A histidine on a beta strand is the most distinctive residue of this site on a bacterial antibiotic biosynthesis monooxygenase, offering a polar ring among methionine, leucine and valine side chains. Variants of a 68-residue, two-helix minibinder were ranked against this surface, each made from the best design so far. All structures and binding outcomes here are computer predictions, and none was measured.

Target sequence: MDFQDFLRHQFAHVVIGEFKPGKFETAKKLYEEAVLTYKEGFKGAYLLQEPGTDKGISVIFWENVEDMTANHSEAYQHILQQMMPLFAQPPQTTVYELVCEIQPASTED

Starting binder: GEIAVLEKYLREAAVLHADTVAEIRRLKAAGRPRDKDRIDTLEVLASFYQGEYESLLRALEDVRRRRQ

Modelled complex:
């Protein structure tokens, strides 16, 4: 893979964390609000919860790394600051390259 | 080019982290008990920006290594 191929792949911004007891639903609402601020390059968002806990994984896909940072609007930053106190401890954040995407043949989504 | 794009984001993440840390230090120096929750929130935010920086740096280093 050469350098230019790397920059043309989609990327995933992944956050793994645990919210304070009972705060997952509040965090989910803020997450949905933050996703609504995204514009160019946003490819999809998934918030996963370990059932019966306040542990979650956020996966947000971006067309490229530039779009990921460019979506840091003031509205996004305000929501991010509201979400941070809901975490029981600092979350883990990692950027992944999307190296393989397989979709079902049907269009039901 | 494309290395410049990644380097731009590394600089932006570093600035966000540094600004957050500076504000934490300013609030701690003021010593006001009412700032405790704000400081705690900023500590989490600083850790968030540091994680973004470190992850992007690893991506850049991997790209550079592959070009050898």
């Amino acid at each position: 893979m050469d350098f230019q191929d790397f920059l043309r792949h989609q990327f995933a911004h992944v956050v793994i964390g645990e919210f304070k007891p009972g705060k997952f639903e509040t965090a989910k609402k803020l997450y949905e609000e933050a996703v609504l601020t995204y514009k160019e390059g946003f490819k999809g968002a998934y918030l996963l919860q370990e059932p019966g806990t306040d542990k979650g994984i956020s996966v947000i896909f971006w067309e490229n790394v530039e779009d990921m940072t460019a979506n840091h609007s003031e509205a996004y930053q305000h929501i991010l600051q509201q979400m941070m106190p809901l975490f029981a401890q600092p979350p883990q954040t990692t950027v992944y390259e999307l190296v393989c995407e397989i979709q079902p043949a049907s269009t039901e989504d | 080019g494309e290395i410049a794009v990644l380097e731009k984001y590394l600089r932006e993440a570093a600035v966000l982290h540094a600004d957050t840390v500076a504000e934490i230090r300013r609030l701690k120096a003021a010593g006001r008990p009412r700032d405790k929750d704000r400081i705690d929130t900023l500590e989490v935010l600083a850790s968030f920006y540091q994680g973004e920086y470190e992850s992007l740096l690893r991506a850049l280093e991997d790209v550079r290594r592959r070009r050898q």

At the start, the binder's first helix rested on target Val65, Glu66 and Thr69. Its second helix supplied most of the interface, with Phe48 against target His13, Leu80, Met84 and Thr93, and Glu52 hydrogen-bonded to that histidine.

## Mutant 1: Thr41→Arg/Gly51→Tyr

For the Thr41→Arg/Gly51→Tyr mutant, predicted binding was worse than for the starting design. Binder Thr41 had rested on target Pro85, while Gly51 only grazed target Thr93. The mutant could not be placed reliably, so its contacts are unknown. A tyrosine ring may not fit where glycine sat, but the arginine could also be responsible. Neither was kept.

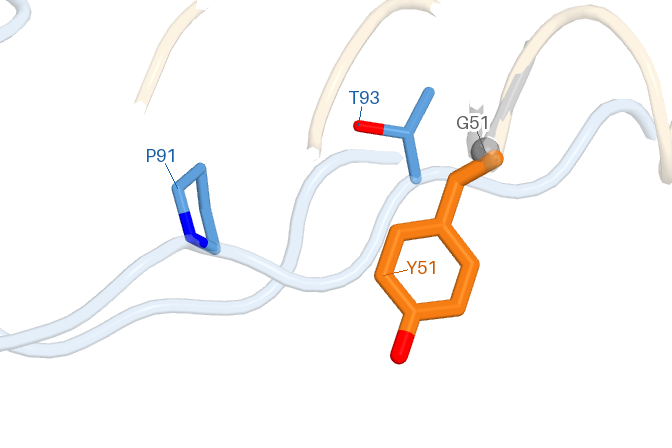
Gly51→Tyr laid onto the earlier pose, with the old side chain in gray, the new one in orange and target Pro91 and Thr93 in blue. In every panel, a dashed line is a polar contact in that particular model; the discussion ignores those that don't recur across predictions.

## Mutant 2: Val44→Asn

Under Val44→Asn, the binder's predicted affinity rose. Valine had touched target Met84 and Pro90. Asparagine kept those contacts, reached Pro91 and hydrogen-bonded to the target backbone at Met84 and Phe87. Its amide probably satisfied backbone groups that a purely hydrocarbon side chain could only cover. Asn44 was carried forward.

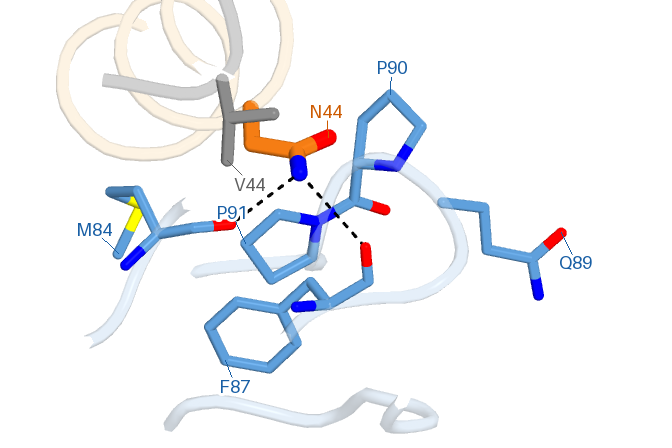
Val44→Asn among target Met84, Phe87, Pro90 and Pro91.

## Mutant 3: Glu52→Ile

As for Glu52→Ile, the binder ended up with weaker computed binding. Glutamate had lain against target His13 and hydrogen-bonded to it, whereas isoleucine touched only target Thr93. Depriving the histidine of a polar partner was the likely cost, and Glu52 stayed.

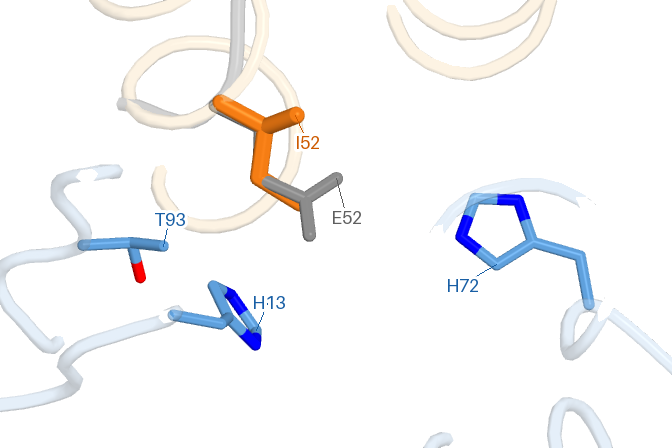
Glu52→Ile beside target His13, His72 and Thr93.

## Mutant 4: Phe48→Trp/Ala59→Val

With Phe48→Trp/Ala59→Val included, the binder was predicted to outbind the best design so far. Tryptophan met the same target residues as phenylalanine: His13, Val15, Leu80, Met84 and Thr93. At binder position 59, alanine had scarcely reached target Phe6, while valine settled against Phe11 and Val65. Binder Leu45 lost contact with target Leu80.

Both larger side chains may have filled hydrophobic space more completely, but their contributions cannot be separated. Both were kept.

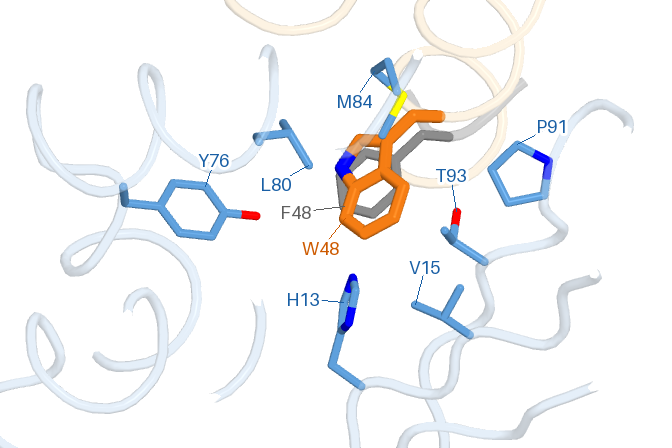
Phe48→Trp among target His13, Val15, Leu80, Met84 and Thr93.

## Mutant 5: Arg67→Ser

Following Arg67→Ser, the binder was expected to hold the target about as strongly as before. Neither side chain, near the end of the second helix, made lasting contact with the target. Arg67 remained.

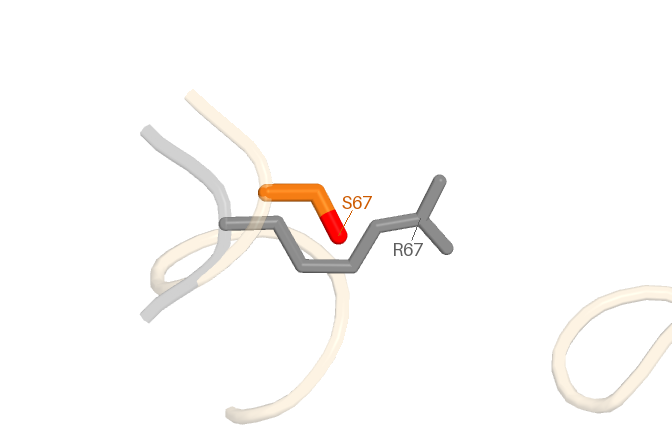
Arg67→Ser, with no target residue close enough to draw.

## Mutant 6: Leu56→His

Predicted affinity after Leu56→His stood above that of the best design so far. Leucine had leaned on target Thr69, and histidine lay against Met68 instead. Elsewhere, binder Glu52 gained a hydrogen bond to target Thr93 and the backbone of binder Glu2 bonded to target Glu66, while binder Ser55 lost its bond to the backbone of target Val95.

Aromatic rings often pair well with methionine, although the benefit could also have come from these surrounding adjustments. His56 was carried forward.

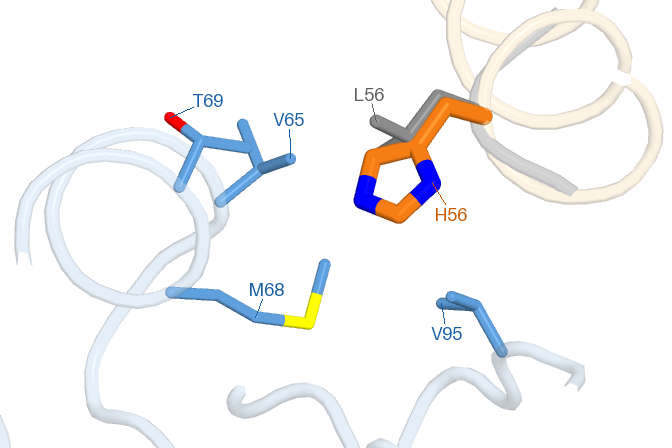
Leu56→His near target Val65, Met68, Thr69 and Val95.

## Mutant 7: Glu52→Tyr

For the Glu52→Tyr mutant, modelled binding was far worse. Tyrosine still touched target His13, reached His72 and hydrogen-bonded to Thr69, but glutamate's bonds to His13 and Thr93 disappeared. On the binder's first helix, Glu2 let go of target Glu66 and Tyr9 of target His72. The bulky ring apparently sacrificed well-matched polar contacts and disturbed the neighbouring helix. It was not kept.

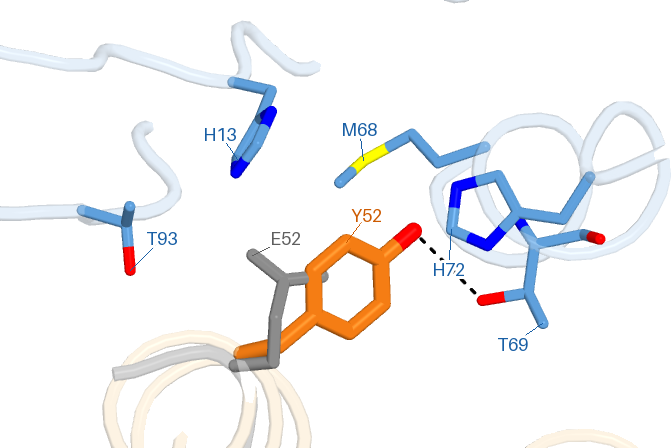
Glu52→Tyr with target His13, Thr69, His72 and Thr93.

## Mutant 8: Tyr9→Ser

Under Tyr9→Ser, computed affinity moved downward. Tyrosine had spanned target Thr69 and His72, while serine reached only Thr69. The small side chain presumably could not replace the ring's broad packing surface, so Tyr9 stayed.

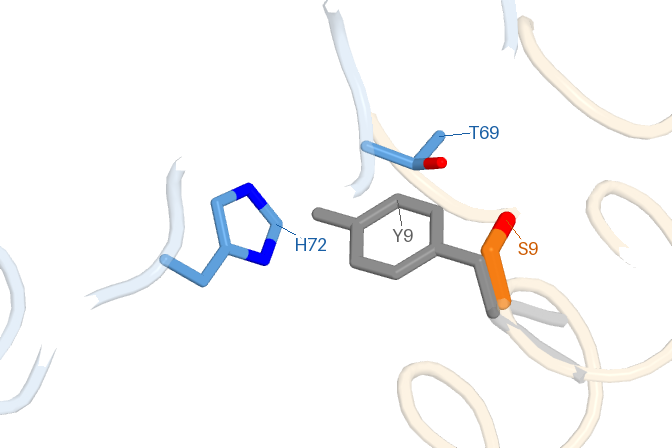
Tyr9→Ser beside target Thr69 and His72.

## Mutant 9: Glu2→Ala

As for Glu2→Ala, the binder was predicted to bind about as well as before. Alanine removed a negative charge near target Glu66 while preserving the packing and backbone hydrogen bond there. Binder Val59 lost contact with target Phe11. Any repulsion between the glutamates seems to have cost little, and the mutation was not adopted.

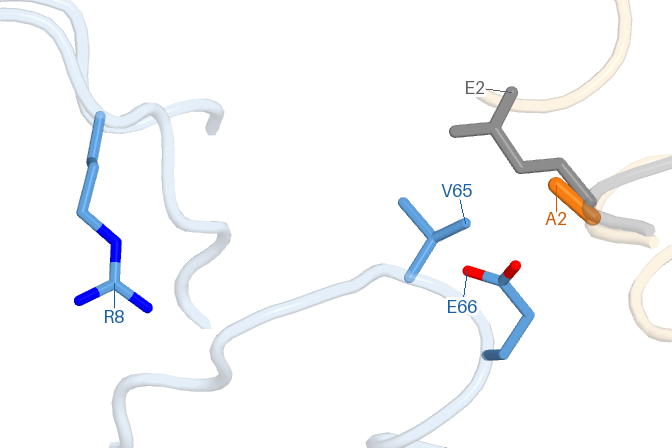
Glu2→Ala near target Arg8, Val65 and Glu66.

## Mutant 10: Asn44→Ser/Leu45→Phe

With Asn44→Ser/Leu45→Phe in place, predicted binding fell far short of the best design so far. Binder Asn44 had bonded to the backbone of target Met84 and Phe87, and binder Leu45 had rested on that methionine. No dependable pose emerged for the mutant. Serine may be too short to make those bonds, or phenylalanine too large for its space. Both were dropped.

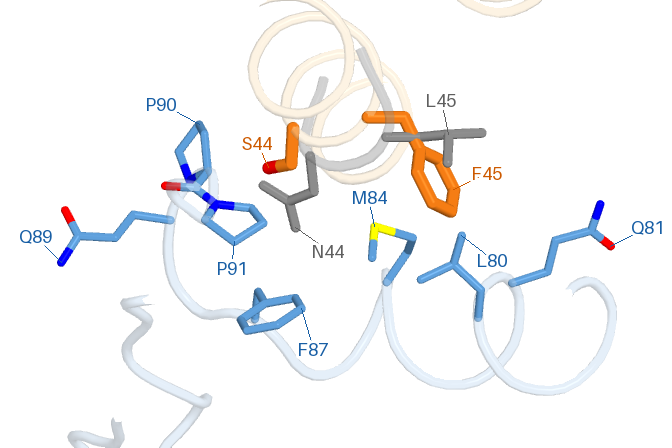
Asn44→Ser/Leu45→Phe laid onto the earlier pose, near target Leu80, Met84, Phe87 and Pro91.

## Mutant 11: Val5→Ala

Following Val5→Ala, modelled binding was about as strong as before. Both side chains touched target Glu66, suggesting that valine's extra methyl groups added little against this charged residue. Val5 remained.

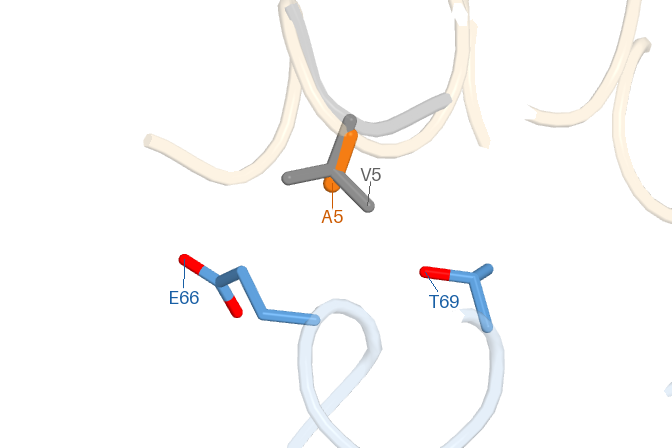
Val5→Ala beside target Glu66 and Thr69.

## Mutant 12: Arg67→Ser

Expected affinity after Arg67→Ser, now in the binder carrying His56, stood roughly level with that of the best design so far. Again neither residue engaged the target consistently, and the design was left unchanged.

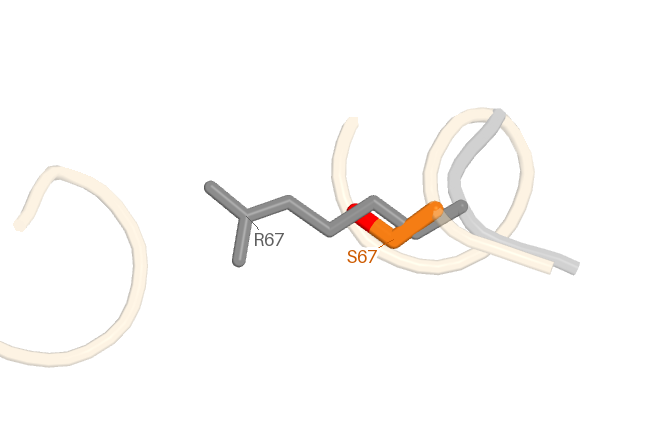
Arg67→Ser, without any target residue near enough to show.

## Mutant 13: Leu45→Phe/Trp48→Phe

For the Leu45→Phe/Trp48→Phe mutant, the predicted interface was far weaker. Binder position 45 lost target Met84 and found no stable replacement. Phe48 lay against target Pro90 and Gln92, away from the pocket tryptophan had occupied, and binder Glu52 lost its bond to target Thr93.

Phenylalanine at 48 had occupied that pocket in earlier designs, which casts suspicion on Leu45→Phe, though it was never tried alone. Neither mutation was kept.

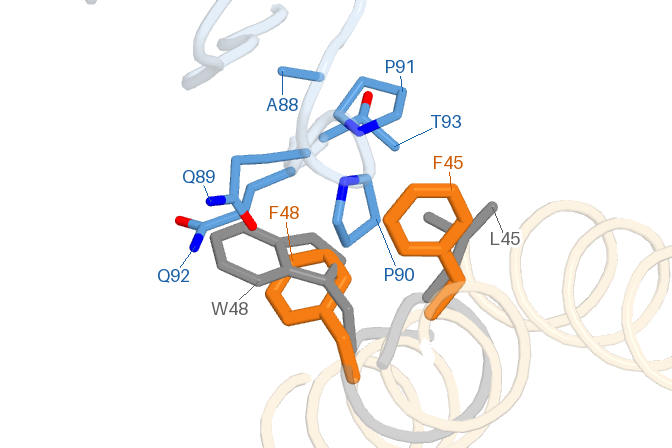
Leu45→Phe/Trp48→Phe, with the old binder laid onto the new pose, near target Pro90, Pro91, Gln92 and Thr93.

## Mutant 14: Glu2→Arg

Under Glu2→Arg, computed affinity hardly moved. Arginine replaced the like-charge pairing at target Glu66 with a salt bridge and also touched Val65. Water competes strongly for charged groups at an interface's edge, which may explain why negative, neutral and positive residues fared alike here. Glu2 stayed.

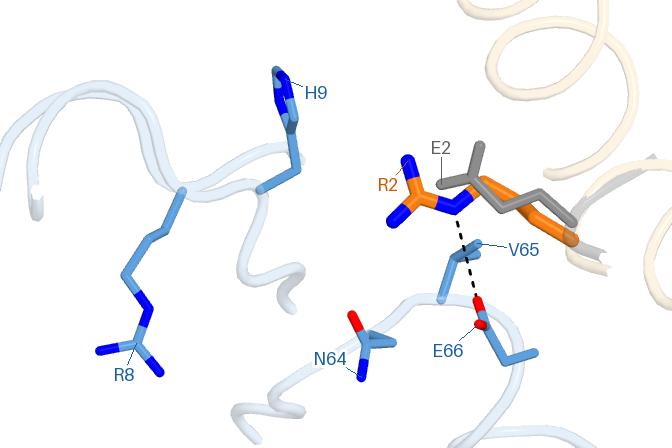
Glu2→Arg near target Arg8, Val65 and Glu66.

## Mutant 15: Glu52→Asn/Ser55→Asp

As for Glu52→Asn/Ser55→Asp, the binder ended up with poorer predicted binding. Asparagine kept a hydrogen bond to target His13 but lost the packing against it and the bonding to Thr93. Aspartate retained serine's contacts with target Thr94 and Val95, adding bonds to Thr93 and the backbone of Thr94. The backbone of binder Trp48 also lost its bond to target Thr93.

The new bonds may not have repaid those lost, but neither mutation can be blamed individually. Both were set aside.

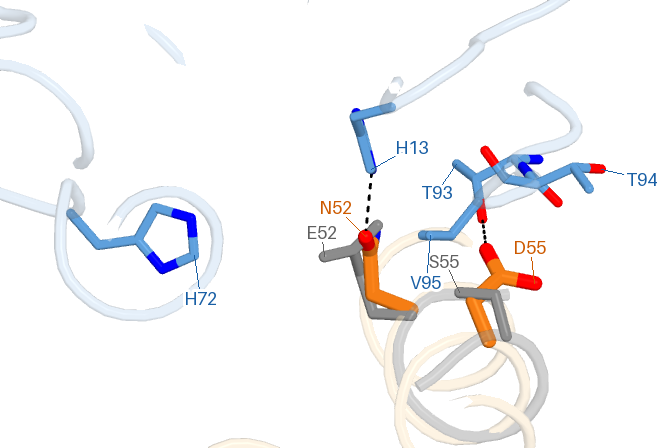
Glu52→Asn/Ser55→Asp with target His13, Thr93, Thr94 and Val95.

## Mutant 16: Ser55→Met

With Ser55→Met included, the binder was predicted to trail the best design so far by a wide margin. Methionine kept serine's contacts with target Thr94 and Val95 and extended to His13. However, target Pro91 lost its contact with binder Asn44 and its backbone hydrogen bond with binder Ser47, and binder Glu2 lost its bond to target Glu66. The long side chain may have nudged the binder out of register, and Ser55 was retained.

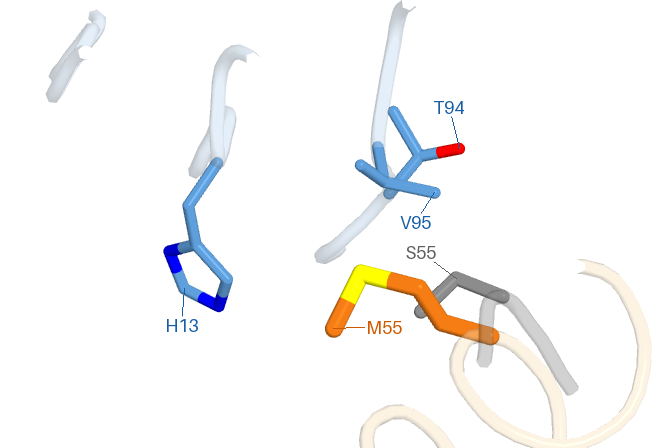
Ser55→Met beside target His13, Thr94 and Val95.

## Mutant 17: Tyr9→Asn

Following Tyr9→Asn, the binder was expected to bind more weakly. Asparagine touched and hydrogen-bonded to target Thr69 but missed His72. Binder Glu2 and His56 also parted from target Glu66 and Met68, respectively. As with serine, a smaller polar group seemed a poor substitute for the ring, and Tyr9 stayed.

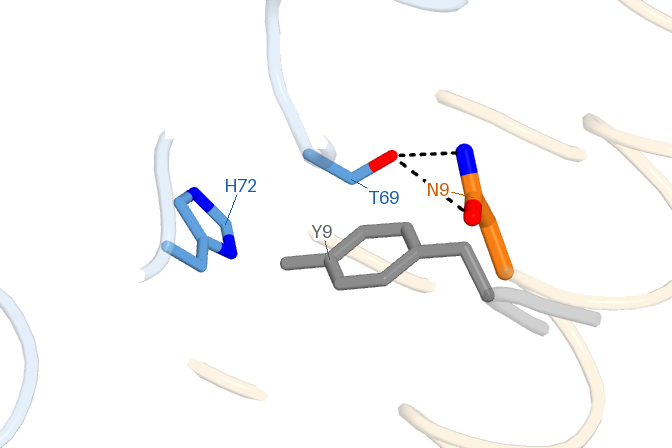
Tyr9→Asn beside target Thr69 and His72.

## Mutant 18: Leu6→Lys

Modelled affinity after Leu6→Lys stood below that of the best design so far. Lysine exchanged leucine's contact with target Val65 for a salt bridge to Glu66. Binder His56 lost target Met68, and binder Val59 lost target Phe11. The charge pair probably could not compensate for the lost nonpolar packing, and Leu6 was kept.

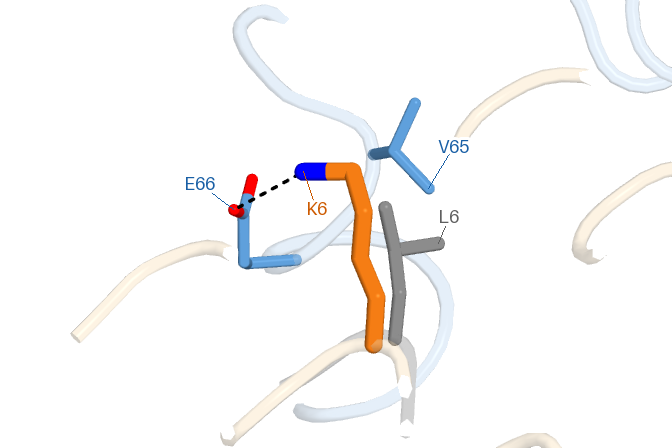
Leu6→Lys beside target Val65 and Glu66.

## What this target wants

The best design overall was mutant 6, carrying Val44→Asn/Phe48→Trp/Leu56→His/Ala59→Val. Its predicted binding was far better than that of the start, and its interface was modelled with confidence.

Final binder: GEIAVLEKYLREAAVLHADTVAEIRRLKAAGRPRDKDRIDTLENLASWYQGEYESHLRVLEDVRRRRQ

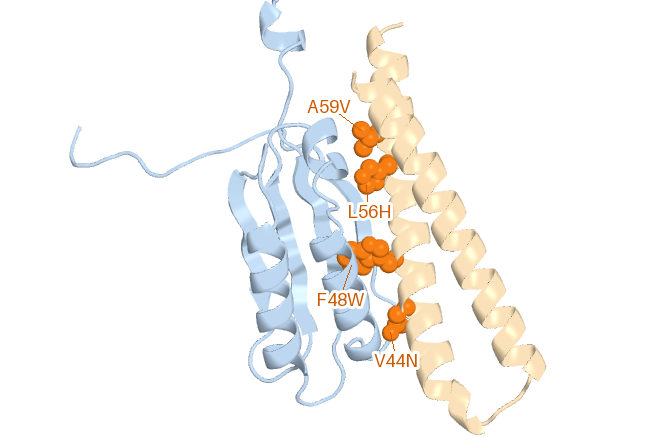
The final complex, with the target in pale blue, the binder in pale orange and side chains that differ from the start as orange spheres.

The predictions favored an interface carried mainly by the binder's second helix. Its Trp48 filled the pocket formed by target His13, Val15, Leu80, Met84 and Thr93, and its Val59 covered target Phe11 and Val95, although these two were only shown to help as a pair. Polar residues were preferred where they had specific partners: binder Asn44 for the target backbone at Met84 and Phe87, Glu52 for target His13 and Thr93, and His56 for target Met68. On the binder's first helix, the preference was for hydrophobic Leu6 against target Val65 and aromatic Tyr9 across target Thr69 and His72.

The predictions argued against replacing binder Glu52, shrinking Tyr9, putting lysine at 6 or exchanging the small Ser55 for a long side chain. Aromatic residues at binder positions 45 and 51 also looked risky, though only paired mutations tested them. Binder positions 2, 5 and 67 tolerated the changes tried, and neither new salt bridge to target Glu66 improved predicted binding.